The target is a Ref family recombination enhancement nuclease from Vibrio.

Target sequence: MKGRTPTAEEKRIMDAIGRLPCIACWLHGRENPVISLHHVFGRVGERAHAYVLPLCCYHHDTLLEADKRAQYPDMIPIHAKGKYGGKAQWKIHNGTETELLFKVYKLSGLPLELLENIYPQHSEH

Starting binder sequence: MAEQIEEAIRELEQSFLSRLSELRRSGSSSRSDRESLRRRMRFMFEFMYYLLEKNKSDPETYRALLKLILSAYRRLTREFDELFRRFSQ

The predicted pose of the binder on its target:
Amino acid sequence: MKGRTPTAEEKRIMDAIGRLPCIACWLHGRENPVISLHHVFGRVGERAHAYVLPLCCYHHDTLLEADKRAQYPDMIPIHAKGKYGGKAQWKIHNGTETELLFKVYKLSGLPLELLENIYPQHSEH
Amino acid sequence: MAEQIEEAIRELEQSFLSRLSELRRSGSSSRSDRESLRRRMRFMFEFMYYLLEKNKSDPETYRALLKLILSAYRRLTREFDELFRRFSQ
């Protein structure tokens, strides 16, 4: 089953984070307010819509033009395939999704307690 | 579990070191690279300290995490400073 309707709380979280510019661009000293929300753990699980990052298209799902990639090596689409895409390569330039979730919650003024569930195994293994 | 949190900290350190290695290999690091990586390092350690504080009530885990964070801080600061020393003046 793909995706479920966000709860009222999830909608409030998505609205708050959706007001931020691209967090990856911001990390690199650039401001880009044209974003979409990247679901870090997909759209199906419990609280899945709470774990979102605001990303511009070039950090999310659109490959940057070849002649611009040397100037913006961080602009790697996290959903793309090949040498210049995917989560492994993205992480090298932009950090881990989990650390960025922490940052967007802080920037949005959201309770950090809402992120405690993304480490479900750290106390029980 | 302490091991899962320790792995997260090591992953954060490894990703940062991988970027420094790429810049070292390229031989053409810039002031913009320096500023981006400094900002990223700050955010990364803010997150690491958040994880540390969540384990404050477990002294064994807290001590282990603190040791890892301090080791990462020393290593990343040294590698960062070595790569960018011409811009520090």

All structures and changes in binding described here were predicted, not measured.

## Variant 1: E22M and F47A

Carrying E22M and F47A, the binder was predicted to attach much less firmly than the starting design, the first reference. In that design, Glu22 on helix 1 hydrogen-bonded to the target's Gln89 and His93, while Phe47 on helix 2 lay against the target's Thr98, Glu99, Phe102 and Tyr119. The variant could not be placed reliably. Methionine lacks the hydrogen-bonding carboxylate and alanine lacks the ring, so either loss could have been responsible.

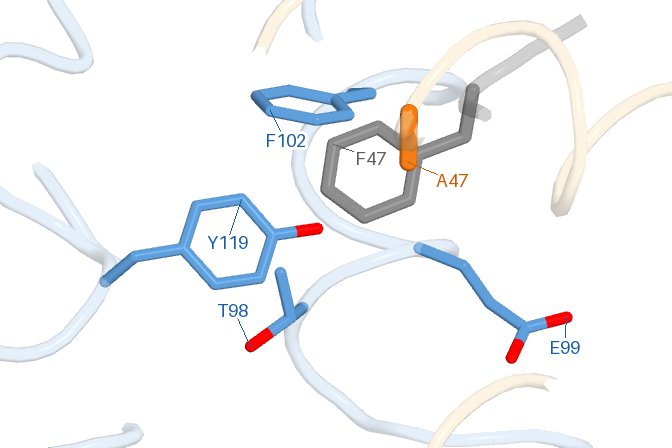
F47A beside the target's Thr98, Glu99, Phe102 and Tyr119, with the old side chain gray, the new one orange and target residues blue. These views use one predicted model apiece and draw its polar contacts as dashes; the description keeps to bonds found in a majority of the models.

## Variant 2: E22Y and F47I

For predicted binding, E22Y with F47I was detrimental. Tyr22 rested on the target's Ile92 and His93 without the glutamate's hydrogen bonds. Ile47 still reached the target's Glu99, Phe102 and Tyr119, but not Thr98. Helix 1 also lost packing against the target's Lys91 and Thr96, and new polar contacts elsewhere apparently did not compensate.

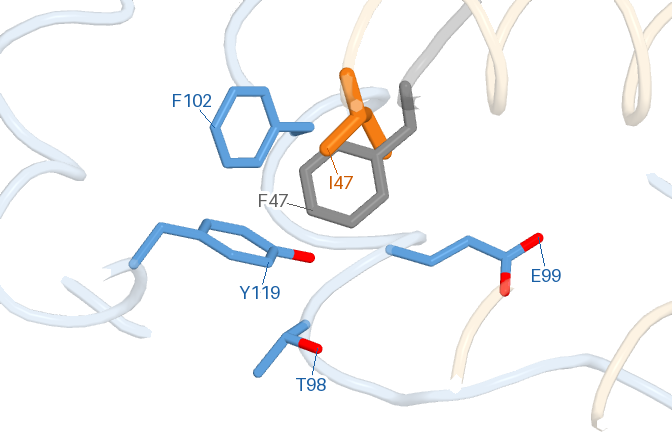
F47I with the target's Thr98, Glu99, Phe102 and Tyr119.

## Variant 3: M1N and Y50N

When M1N and Y50N were applied, predicted binding fell sharply, and no dependable pose emerged. The binder's Met1 had hydrogen-bonded to the target's Gln121 through backbone atoms, which asparagine also has. Tyr50, on helix 2, had covered the target's Phe102 and Leu112 and hydrogen-bonded to the Leu112 backbone. A short polar side chain over that hydrophobic surface seemed the likelier problem.

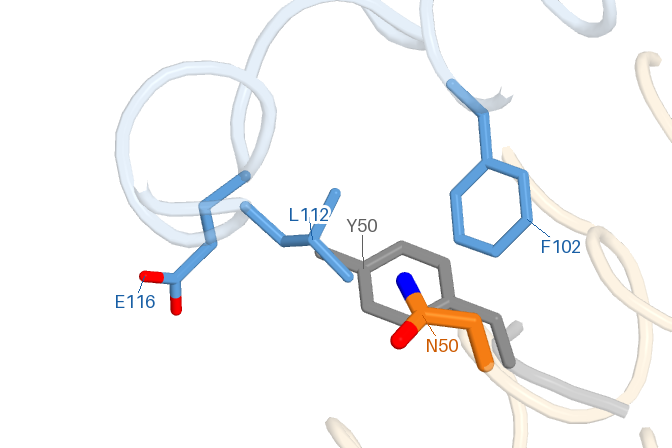
Y50N near the target's Phe102, Leu112 and Glu116.

## Variant 4: E11D and Y50W

With E11D and Y50W, the binder was expected to hold the target much more firmly, and this variant became the reference. Trp50 gave up the tyrosine's hydrogen bond but kept the target's Phe102 and Leu112 and added Leu115. On helix 1, the shorter Asp11 retained a salt bridge to the target's Lys91 while losing its packing against Lys91 and Thr96. The binder's Ala8 also met the target's Tyr119. Wider hydrophobic coverage by the indole was a plausible explanation, although the mutations were not separated.

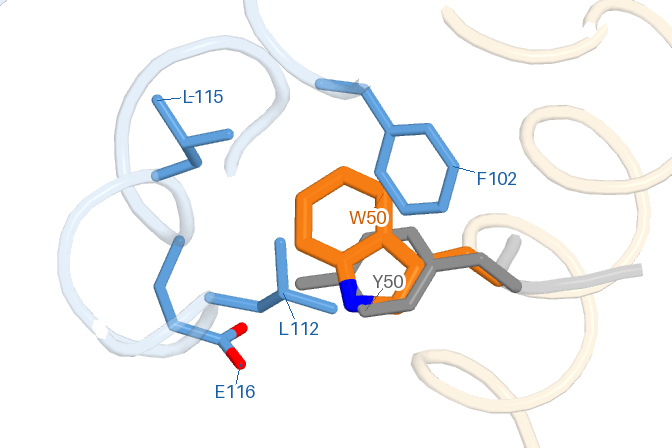
Y50W with the target's Phe102, Leu112, Leu115 and Glu116.

## Variant 5: L12Y and R39Q

In the prediction, L12Y with R39Q was strongly detrimental. Leu12, on helix 1, had nestled against the target's Thr96 and Glu99; tyrosine kept Thr96 and hydrogen-bonded to Thr98 but left Glu99. Arg39, on helix 2, had touched the target's Leu27 and hydrogen-bonded to its backbone, whereas glutamine met only Trp26. The new hydrogen bond may have been a poor exchange for the original fit.

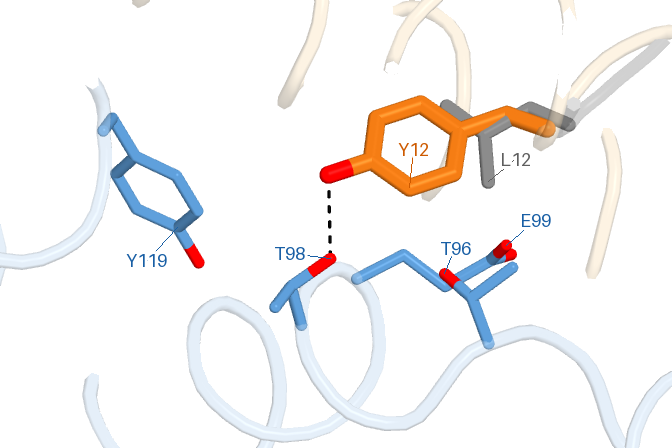
L12Y among the target's Thr96, Thr98, Glu99 and Tyr119.

## Variant 6: F43I and N55Q

Once F43I and N55Q were introduced, predicted binding went up, and both were carried into the new reference. Phe43, on helix 2, had contacted the target's Trp26, Leu27 and Lys103. Isoleucine exchanged Leu27 for Glu99, and the binder's Arg40 gained contact with the target's Asn94 and Gly95. Binder position 55 made no consistent contact before or after. The smaller hydrophobic residue at 43 may have let the helix settle closer.

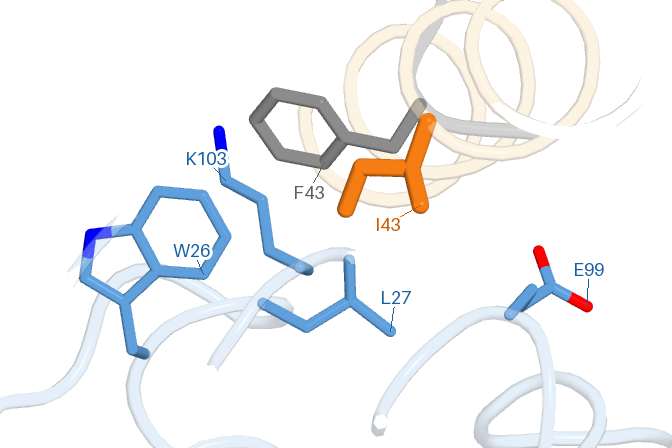
F43I with the target's Trp26, Leu27, Glu99 and Lys103.

## Variant 7: S36L and R39H

Carrying S36L and R39H, the binder was predicted to attach about as firmly as the reference, which was retained. Leu36, on helix 2, leaned on the target's His28 as serine had. His39 kept the target's Trp26 but lost both the packing and the hydrogen bond at Leu27. Elsewhere, gains and losses may have cancelled: the binder's Phe47 reached the target's Ile118, for example, while its Lys54 lost a salt bridge to Glu116. The arginine at 39 therefore appeared replaceable, at least alongside Leu36.

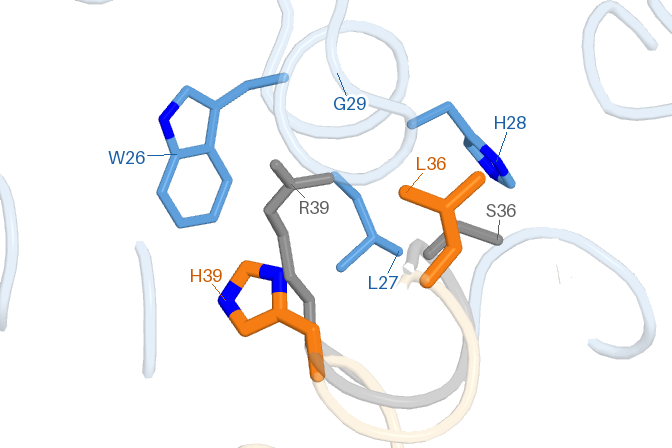
R39H and S36L beside the target's Trp26, Leu27, His28 and Gly29.

## Variant 8: Q4Y and D11Y

As far as predicted binding went, Q4Y with D11Y was highly detrimental and left the binder's position uncertain. On helix 1, Gln4 had touched the target's Pro120, and Asp11 had paired with its Lys91. Tyrosine could not supply that salt bridge, and the bulky rings may also have crowded the interface.

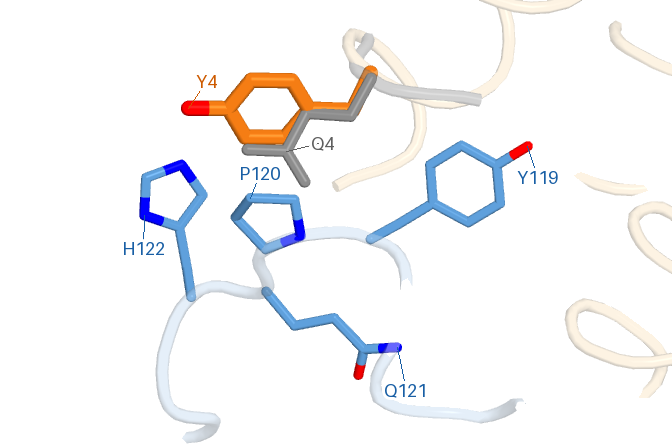
Q4Y laid onto the earlier design's pose, near the target's Tyr119, Pro120, Gln121 and His122.

## Variant 9: M1Q and E46T

With M1Q and E46T applied, computed binding dropped steeply, with no trustworthy arrangement of the complex. The binder's Met1 no longer had a lasting target contact in the reference. Glu46, on helix 2, lay against the target's Phe102 and formed a salt bridge with Lys106. Threonine is shorter, uncharged and less suited to a helix, which made E46T the more likely cause.

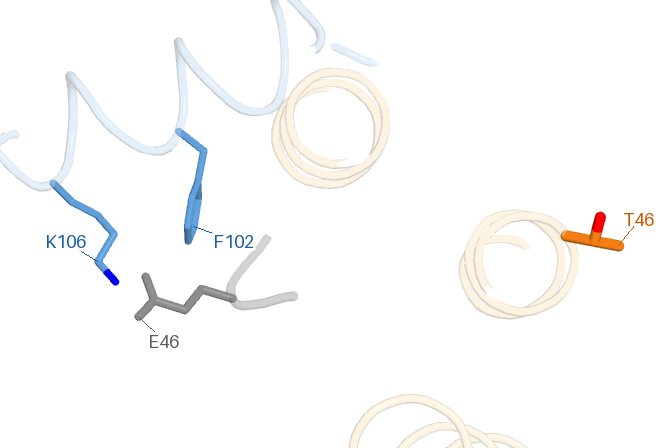
E46T laid onto the earlier design's pose, facing the target's Phe102 and Lys106.

## Variant 10: A8E and K54R

Bearing A8E and K54R, the binder was predicted to attach more firmly, and it became the reference. Ala8 had simply touched the target's Tyr119; glutamate kept that contact and hydrogen-bonded to Thr98 and Tyr119. Arg54, on helix 2, preserved the lysine's packing and salt bridge with the target's Glu116, and added contact with Gln121 and a hydrogen bond to the Tyr119 backbone. Both mutations extended the polar network while keeping existing contacts, so either or both could have helped.

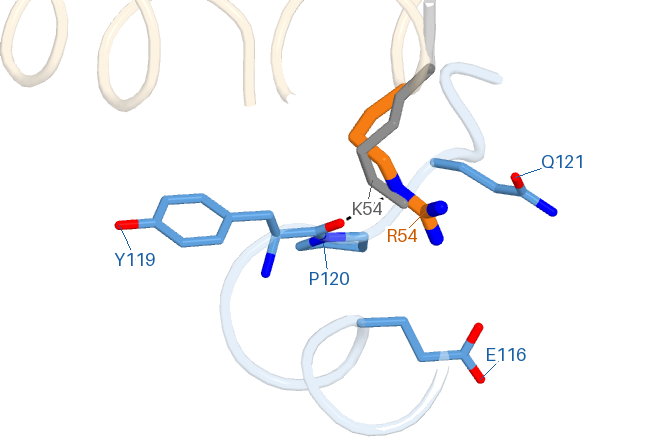
K54R with the target's Glu116, Tyr119, Pro120 and Gln121.

## Variant 11: F47I and R54H

For modelled binding, F47I with R54H was very damaging, and no reliable pose was found. The binder lost the Phe47 ring that spanned the target's Thr98, Glu99, Phe102 and Tyr119. Histidine, shorter and mostly neutral, was also unlikely to reproduce Arg54's salt bridge to the target's Glu116. Isoleucine at 47 had accompanied a decline in variant 2 as well, again with a second mutation.

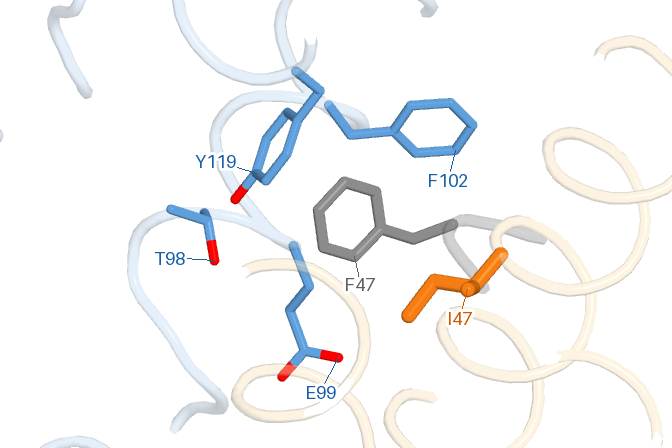
F47I laid onto the earlier design's pose, among the target's Thr98, Glu99, Phe102 and Tyr119.

## Variant 12: R19E and I43N

When R19E and I43N were made, predicted binding went far down. Arg19, on helix 1, had rested against the target's Ile92 and His93, and glutamate kept only Ile92. Asn43 hydrogen-bonded to the target's Lys103 but lost Glu99, and the binder's Arg40 withdrew from the target's Asn94. New hydrogen bonds formed elsewhere too, but perhaps could not offset the lost packing or the cost of burying a polar amide.

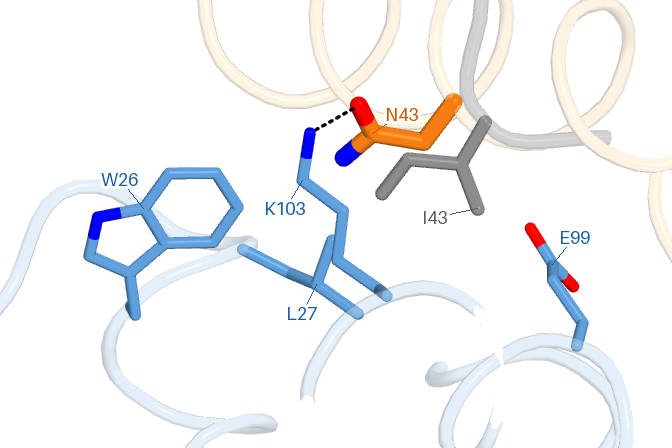
I43N with the target's Trp26, Leu27, Glu99 and Lys103.

## Variant 13: F47L and Q55N

Carrying F47L and Q55N, the binder was expected to attach far less firmly. Leu47 kept the target's Thr98, Glu99 and Phe102 but fell short of Tyr119. The restored Asn55 only grazed the target's His122. The binder's Ser15 and Ser36 gained hydrogen bonds, while its Glu22 lost one to the target's His93. Since position 55 had little direct role, the missing ring was the stronger suspect.

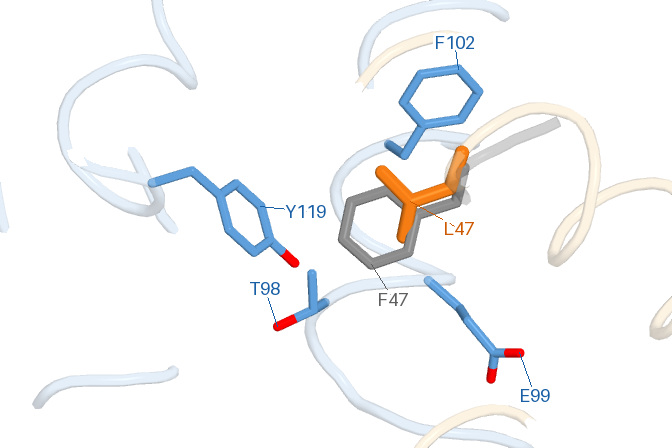
F47L with the target's Thr98, Glu99, Phe102 and Tyr119.

## Variant 14: D11E and S57G

In terms of predicted binding, D11E with S57G was roughly neutral, and the reference stood. Glu11 kept the salt bridge to the target's Lys91 and regained Thr96. Gly57, in a binder loop, brushed the target's His122 and Glu124, where serine had made no persistent contact. Nearby binder residues also met His122, while Gln4 lost a hydrogen bond to the target's Ile118 backbone. Either acid seemed acceptable at 11, indirectly pointing to Trp50 as the source of the gain in variant 4.

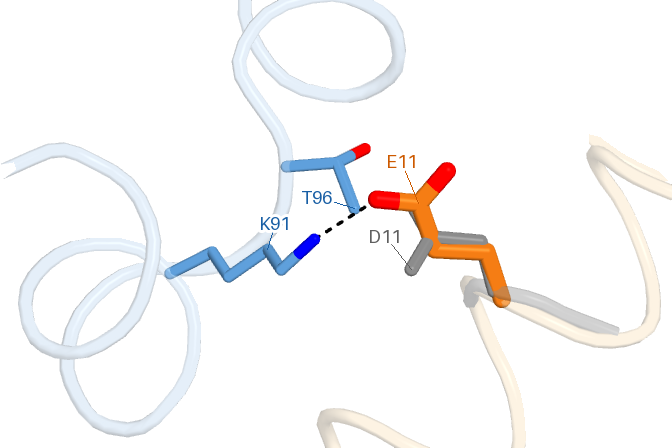
D11E beside the target's Lys91 and Thr96.

## Variant 15: F47T and L51M

After F47T and L51M were applied, predicted binding decreased greatly, and the binder could not be positioned with confidence. Phe47 and Leu51, a helical turn apart, had both pressed against the target's Tyr119. Methionine remains hydrophobic, but the small, polar threonine probably left much of the ring's site unfilled, in keeping with the other replacements at 47.

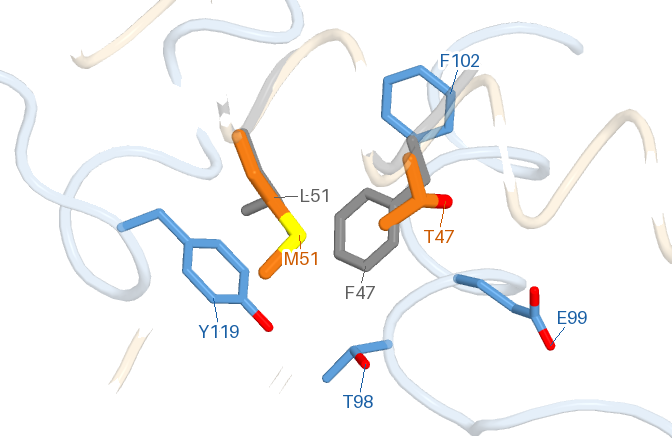
F47T and L51M laid onto the earlier design's pose, near the target's Thr98, Glu99, Phe102 and Tyr119.

## Variant 16: R39K and E46K

With R39K and E46K, the binder was predicted to hold on much more weakly, and its pose was unresolved. Lys39 preserved the charge of the arginine that had contacted the target's Trp26 and Leu27. Lys46, however, put a positive charge where glutamate had paired with the target's Lys106. Given the earlier tolerance of His39, that charge reversal was the more plausible cause.

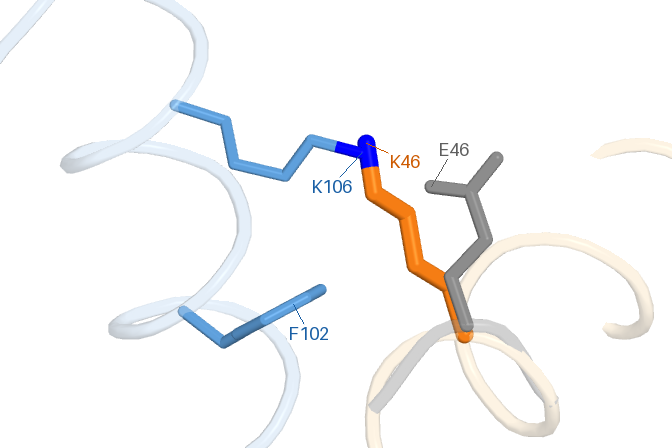
E46K laid onto the earlier design's pose, facing the target's Phe102 and Lys106.

## Variant 17: S36A and E46D

As for predicted binding, S36A with E46D was severely detrimental, and no convincing pose remained. Ser36 had touched the target's His28, but leucine had been tolerated there, so the hydroxyl seemed dispensable. Asp46 kept the negative charge on a shorter side chain. Together with the threonine and lysine results, this suggested that the binder needed glutamate's length as well as its charge to cover the target's Phe102 and reach Lys106.

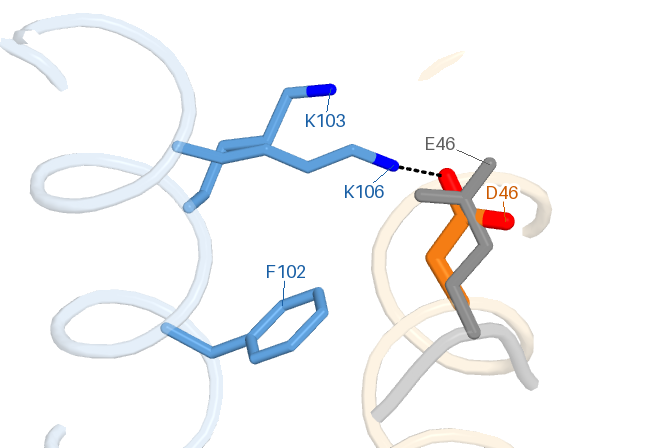
E46D with the target's Phe102, Lys103 and Lys106.

## The final design and the target's preferences

Variant 10 was the best design overall, carrying A8E, E11D, F43I, Y50W, K54R and N55Q. Its interface was modelled with confidence, and its predicted binding was far better than that of the start.

Final binder sequence: MAEQIEEEIRDLEQSFLSRLSELRRSGSSSRSDRESLRRRMRIMFEFMYWLLERQKSDPETYRALLKLILSAYRRLTREFDELFRRFSQ

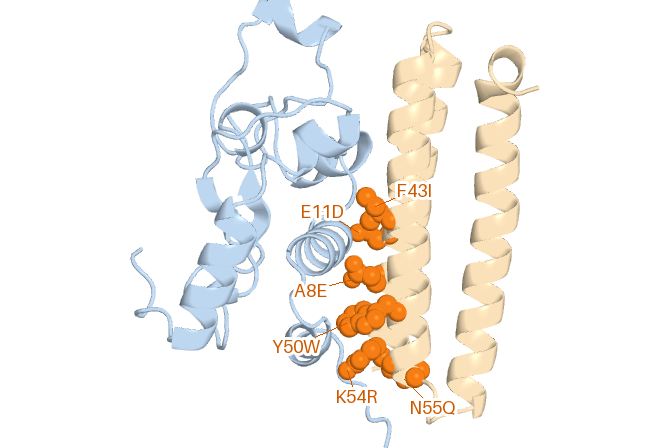
The whole final complex, with the target pale blue, the binder pale orange and side chains that differ from the start shown as orange spheres.

Because mutations came in pairs, preferences at single positions remained inferences. The predictions favored a hydrophobic core on binder helix 2: phenylalanine at 47 between the target's Phe102 and Tyr119, tryptophan at 50 over Leu112 and Leu115, and a compact nonpolar residue such as isoleucine at 43.

Around that core, they favored complementary charges: binder Glu46 toward the target's Lys106, Arg54 toward Glu116, and either acid at 11 toward Lys91. Glutamate at binder position 8 supplied hydrogen bonds to the target's Thr98 and Tyr119. The binder's Leu12, Arg19, Glu22 and untested Arg40 engaged the target's stretch from Lys91 to Glu99 and seemed worth keeping, while positions 36, 39 and 57 allowed some variation.

The predictions argued against shrinking the ring at binder position 47, placing a small polar residue at 43 or 50, shortening Glu46 or reversing its charge, and introducing tyrosines along the contact face of helix 1. Added hydrogen bonds were favored when they came with the existing packing intact.